# Side-chain swaps in a minibinder for ribosomal protein bS6

The target is small ribosomal subunit protein bS6 from Verrucomicrobiota.

Target sequence: MKRYEALFILEPPAKEDGLKETLDKISAEIASAGGKVETVQKMDKRNFSRVADRKHSSGQYVNIIFESQPAALEQLKHRFAMNPEVFRILFCKAAAPKPVAAA

Starting binder: GYVPYRVRFKDKDGNILFTADIEVPASELTNANILAAILDALVAHGPEKIKTVRLEQGKDPKILPVYDSN

Here is the predicted structure of the unmutated complex.
């Protein structure tokens, strides 16, 4: 098991509790791949200064730290790519402090 | 103050697709804020798929393996 940190951009929820449902689904996907969610940190909703696809003007940023087998990451990437609530994701191995990633 | 990073976004063959300069507040220098600043630059650039991100601070470059769901 390795620790990973993923930064999600999610579709802004239509209702306040819609984000909870989306995060529950993401957590269930991680669990179904044999992973374990450690931390979910809701960050700000951000407006995009440049809208490349013209369909998105904002997104809800969420940081998730989870444990997973490295082999499960390809399954997770595929599942998140099929999730319509996930606009974009960036993840790496979790390490603190990580500003230089030399650690 | 702010910590500056130069970020190079690369494809699967190692070619640099684009480069961005980002800043992260030194008082909130967390992995989450660094990733968020990298994502801001990636979204502003467009929907290109990337494979790796090279994070440079001065003379100490680092490579972050990255998954791009776009």
């Amino acid at each position: 098991m390795k620790r990973y940190e993923a930064l999600f951009i999610l579709e802004p929820p239509a209702k306040e509790d819609g984000l909870k449902e989306t995060l529950d689904k993401i957590s269930a996907e991680i669990a179904s791949a044999g992973g374990k969610v450690e931390t979910v940190q809701k960050m700000d909703k951000r407006n995009f200064s440049r809208v490349a696809d013209r369909k998105h003007s904002s997104g809800q940023y969420v940081n998730i730290i989870f444990e997973s087998q490295p082999a499960a990451l390809e399954q997770l990437k595929h599942r998140f790519a099929m999730n319509p609530e996930v606009f974009r994701i960036l993840f790496c191995k979790a390490a603190a402090p990580k500003p230089v990633a030399a650690a | 103050g702010y910590v500056p990073y130069r970020v190079r976004f690369k494809d699967k063959d190692g070619n640099i697709l684009f480069t961005a300069d980002i800043e992260v507040p030194a008082s909130e220098l967390t992995n989450a804020n660094i990733l968020a600043a990298i994502l801001d630059a990636l979204v502003a650039h467009g929907p290109e798929k990337i494979k790796t991100v090279r994070l440079e601070q001065g003379k100490d470059p680092k490579i972050l393996p990255v998954y791009d769901s776009n």

All structures and binding outcomes here were computed, and none was measured.

## 1. A32L/L35Y/I50W

The A32L/L35Y/I50W binder was predicted to grip the target less tightly than the starting design, which remained the parent, or best design so far. In the binder's first helix, L35 had nestled against target E5, L7, L90 and C92, whereas tyrosine only grazed E5 and L7. Position 32 also lost its backbone hydrogen bond to target E5. These losses probably outweighed W50's new packing against target L90.

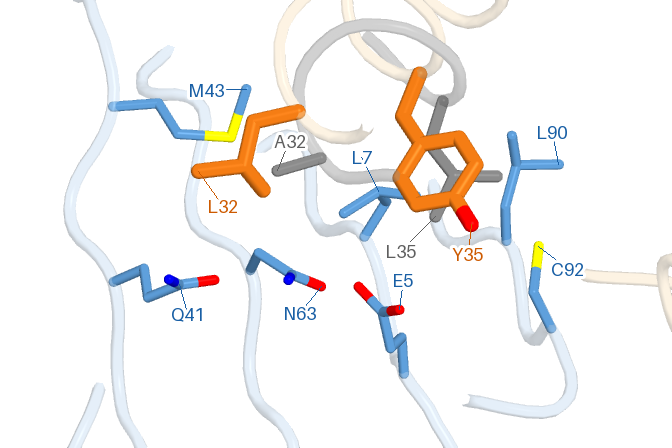
A32L and L35Y near target E5, L7, M43 and L90, with old side chains gray, new ones orange and target residues blue. In every panel, a dashed line is a polar contact in that particular model; a bond that most other predictions lack is treated as absent in the text.

## 2. L35V/A36L

This candidate's predicted binding fell far short of the parent's. The swaps shortened binder L35 and enlarged A36, which had rested against target Y61. No reliable pose emerged, so the contacts cannot explain the drop.

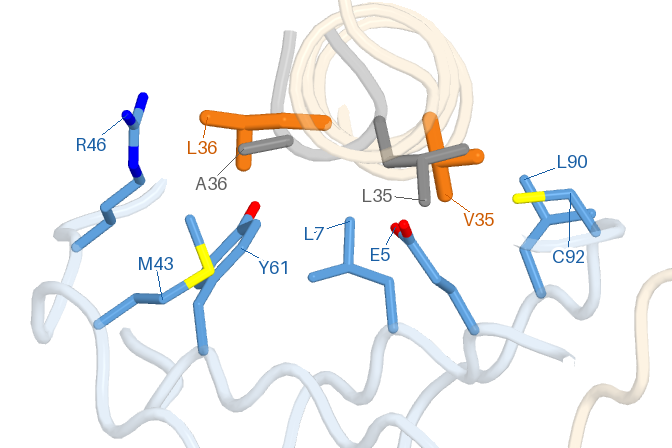
L35V and A36L with target L7, Y61, L90 and C92.

## 3. L39M/D68V

Introducing L39M/D68V gave tighter predicted binding, and this candidate became the parent. At helix position 39, methionine kept leucine's contacts with target L7, I9, R88 and L90 and added Y61 and I89. Its longer, flexible chain may suit this largely hydrophobic patch. On the binder's last strand, D68V traded a salt bridge with target R88 for packing against L90. Either swap could account for the gain.

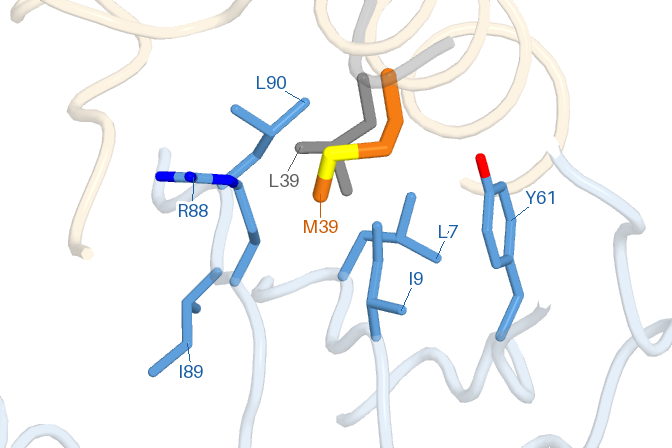
L39M among target L7, I9, Y61, R88, I89 and L90.

## 4. P65D/S69M

P65D/S69M left the binder's modelled hold tighter, and both swaps were carried forward. Near the binder's tail, S69 had shared a backbone hydrogen bond with target I89. In the shifted pose, methionine instead lay against target K77, whose long hydrocarbon stem can accommodate a greasy neighbour. Binder D65 made no lasting contact, but A44, E48 and I50 gained backbone hydrogen bonds to target R50 or R88, which may have helped.

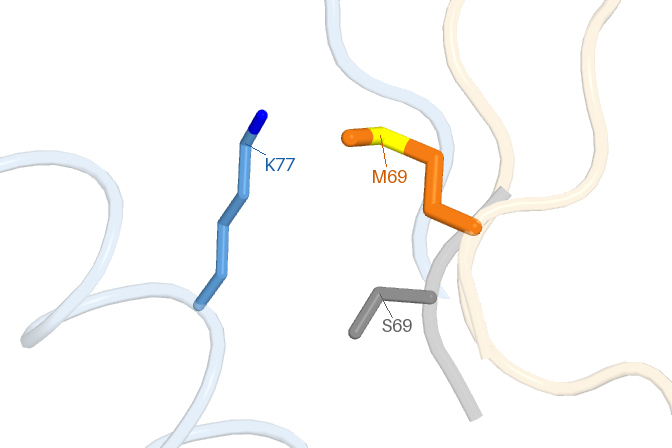
S69M beside target K77, with the old binder overlaid on the new pose.

## 5. E48T/I50V

Predicted binding by E48T/I50V resembled that of the parent, which was retained. Both binder loop positions kept their backbone hydrogen bonds to target R88. Threonine gave up E48's salt bridge with target R54, suggesting that this charge pair contributed little.

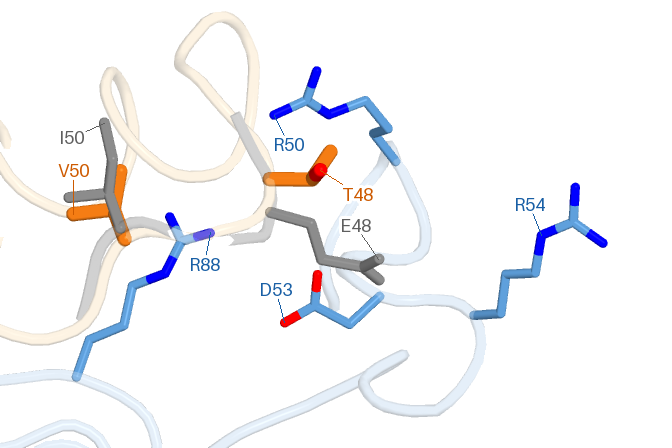
E48T and I50V near target R50, D53, R54 and R88.

## 6. E28K/N31V/K59G

The E28K/N31V/K59G form was predicted to grip more tightly and became the new parent. In the binder's helix, valine replaced N31's hydrogen bond to target E5 with packing against the same residue. Loop positions 28 and 59 had no stable target contact before or after. Binder T52 also settled against target K77, so the gain cannot be assigned to V31 alone.

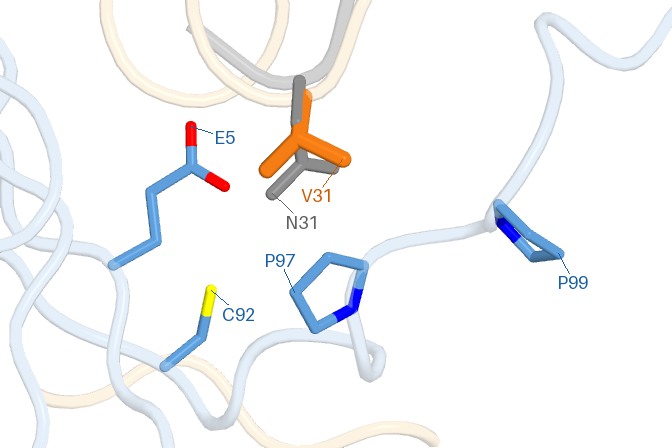
N31V near target E5, C92, P97 and P99.

## 7. D60K/I63D

The D60K/I63D candidate's computed binding roughly matched the parent's, and the swaps were dropped. Neither binder position engaged the target consistently, before or after. The pose moved, with binder L35 leaving target L90 and binder L64 meeting target C92, but apparently at little net cost.

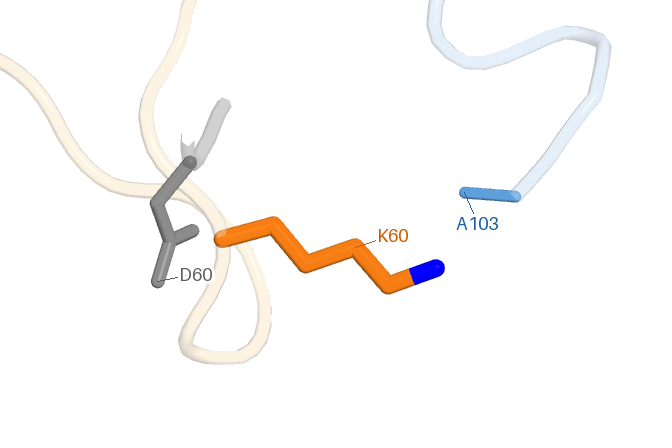
D60K with target A103.

## 8. H45E/E48D/G58D

Introducing H45E/E48D/G58D loosened predicted binding. Binder E48 had sat near the like-charged target D53, and D48 instead formed a salt bridge with target R88. That looks favorable, but the shifted pose cost binder K51 its backbone bond to target I89 and binder T52 its packing on target K77. The other two new acids found no steady partner.

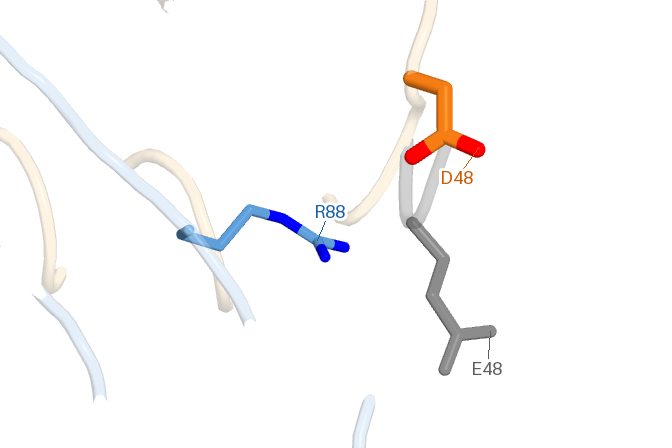
E48D beside target R88, with the old binder overlaid on the new pose.

## 9. L35F/A44V/V53Y

L35F/A44V/V53Y left the predicted hold looser. Binder F35 touched the same target residues as leucine, but V44, at the helix end, lost alanine's backbone hydrogen bond to target R50. On the binder's third strand, Y53 kept its backbone pairing with target I89 and F91 but lost valine's packing on L90. Larger side chains may fit these spots poorly.

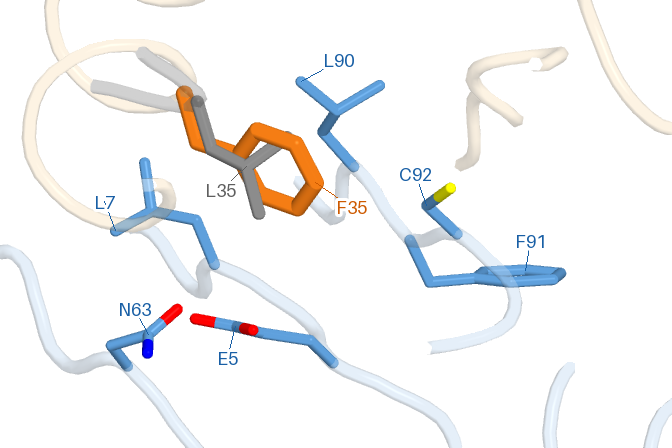
L35F near target E5, L7, L90 and C92.

## 10. K51E/T52W

Modelled binding by K51E/T52W trailed the parent's. Binder K51 had hydrogen-bonded to the backbone of target F80, A81, V86 and I89, while T52 packed against target K77 and F91. Neither replacement held a contact in the shifted pose. Lysine's amine can donate hydrogen bonds to backbone carbonyls and glutamate's carboxylate cannot, which plausibly explains part of the loss.

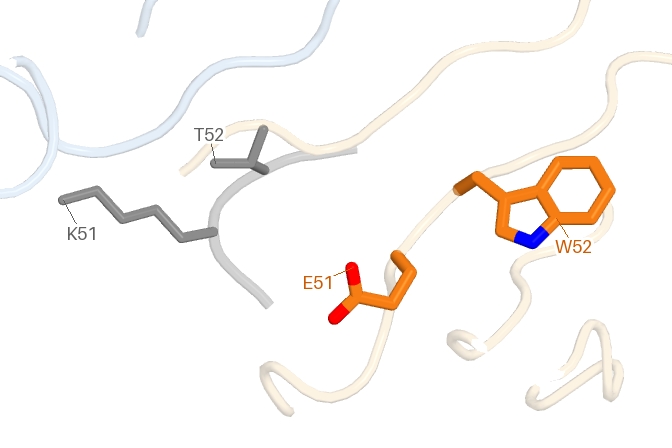
K51E and T52W, with the old binder overlaid on the new pose and no target residue close enough to draw.

## 11. L42F/R54Q

The L42F/R54Q form was predicted to grip less tightly. In the binder's helix, F42 packed against target R88 and L90, where leucine had only skimmed R50 and R88. Binder Q54 lost arginine's faint contact with target L90 and F91. The ring may have displaced useful contacts, since the pose moved and binder L35 left target L90.

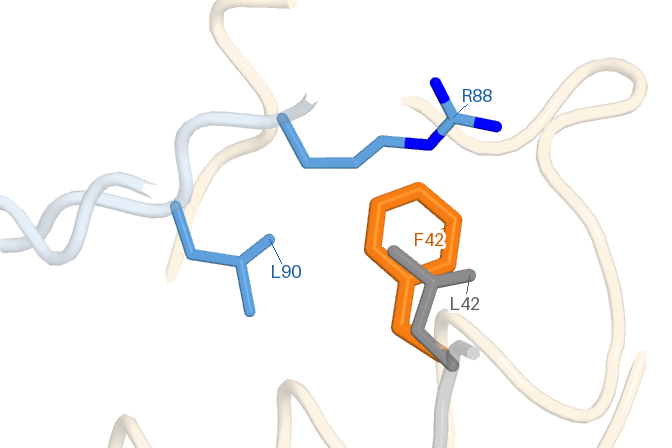
L42F against target R88 and L90.

## 12. N33M/P47W

This candidate's predicted binding was far weaker than the parent's. Binder M33 firmed up a marginal contact with target M43, while loop residue W47 lost proline's light touch on target R88. In the shifted pose, binder L35 and I38 both left target L90, and binder M39 left target Y61. Disturbing that central packing probably mattered more than the local gain.

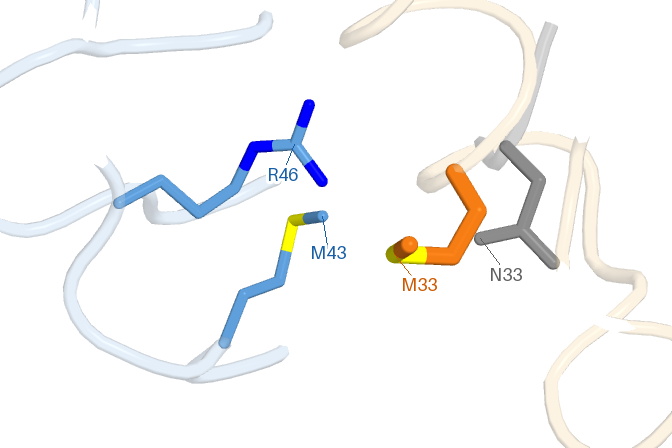
N33M near target M43 and R46.

## 13. L35I/R54Y

Introducing L35I/R54Y gave much looser predicted binding. Isoleucine, which branches closer to the backbone than leucine, kept the binder's contacts with target L7, L90 and C92 but lost E5. Binder Y54 found no stable partner. The pose also changed, breaking binder K51's backbone bond to target I89, so neither swap can be singled out.

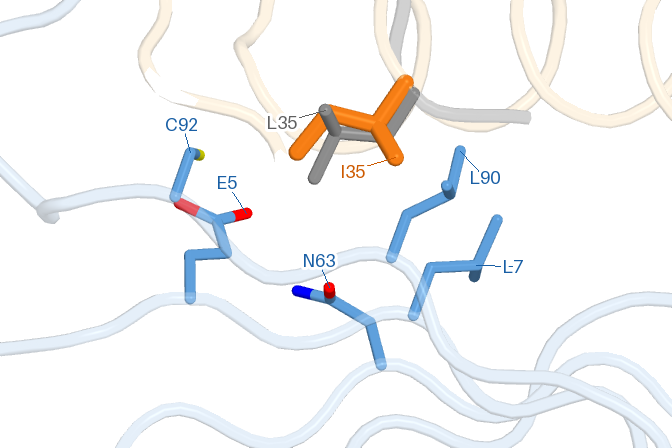
L35I near target E5, L7, L90 and C92.

## 14. E48S/M69L

E48S/M69L left the computed hold looser. Binder S48 lost glutamate's contacts with target D53 and R54. Binder L69 kept methionine's packing on target K77 and F91 and added a backbone bond to I89. That gain may have come at the expense of binder K51, which lost its own bond to target I89 as the pose shifted.

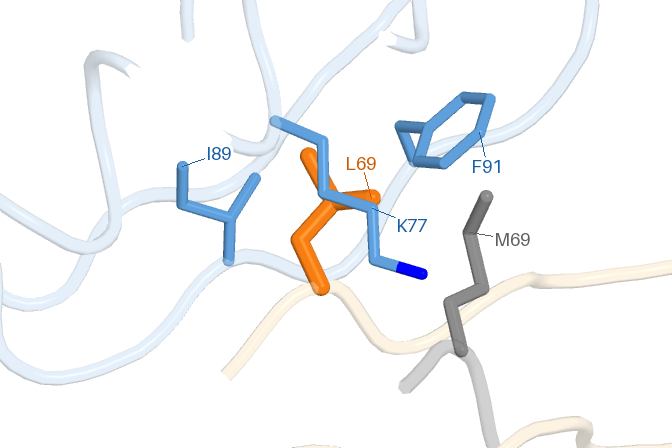
M69L with target K77, I89 and F91, the old binder overlaid on the new pose.

## 15. L35Y/L42V

Predicted binding by L35Y/L42V lagged far behind the parent's. This time binder Y35 kept all of leucine's partners, while V42 lost only glancing contacts. The pose moved, and binder K51 and T52 lost contacts with target I89 and K77, respectively, but these changes alone do not explain so large a drop.

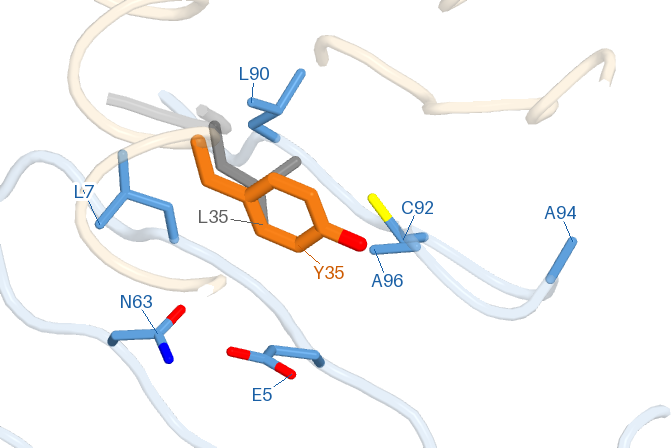
L35Y near target E5, L7, L90 and C92.

## 16. V31H/I38M/I50D

The V31H/I38M/I50D form was predicted to grip far less tightly. Binder H31 gained a hydrogen bond to target E5, and D50 exchanged a backbone bond to target R88 for contact with K77. However, binder M38 only brushed target L90, where isoleucine had packed, and binder L35 came away from target L7 and L90. The weakened hydrophobic packing is a likely cause.

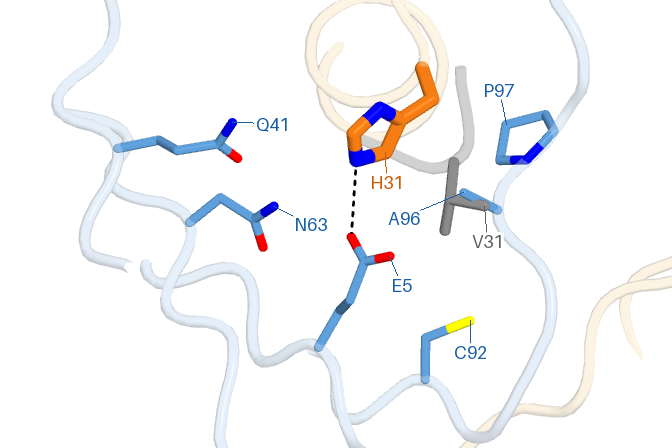
V31H near target E5, A96 and P97.

## The resulting design

Candidate 6 was the best overall, with a confidently modelled interface and far stronger predicted binding than the start. It carried E28K/N31V/L39M/K59G/P65D/D68V/S69M.

Final binder: GYVPYRVRFKDKDGNILFTADIEVPASKLTVANILAAIMDALVAHGPEKIKTVRLEQGGDPKILDVYVMN

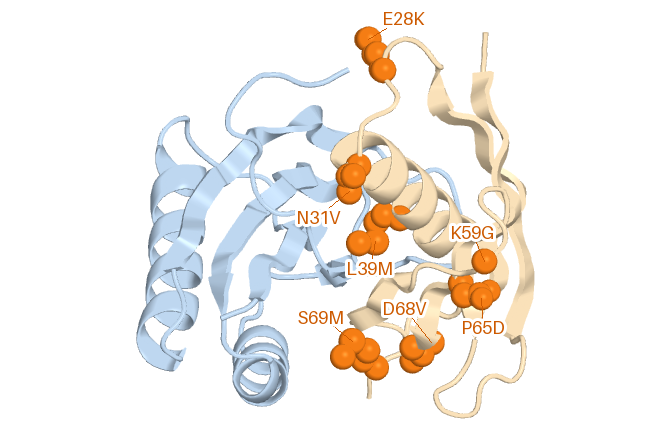
The final complex, with the target pale blue, the binder pale orange and side chains changed from the start as orange spheres.

## What this target wants

The predictions favor a helix that lays aliphatic side chains over target L7, I9 and L90, using binder L35, I38 and M39. Small binder A32 and A36 sit alongside, and D40 bonds to target R46 and Y61.

They also favor backbone pairing with target I89 and F91 through binder K51, V53 and L55. Binder K51 supplies a long hydrogen-bond donor for the target backbone around F80 and V86, while T52 and M69 pack against target K77 and F91.

Swaps were always grouped, so single-residue lessons remain tentative. Still, every candidate that replaced binder L35 or introduced an aromatic residue was predicted to bind more weakly. The predictions argue against those moves, and against gaining one attractive contact at the cost of the helix packing or strand pairing.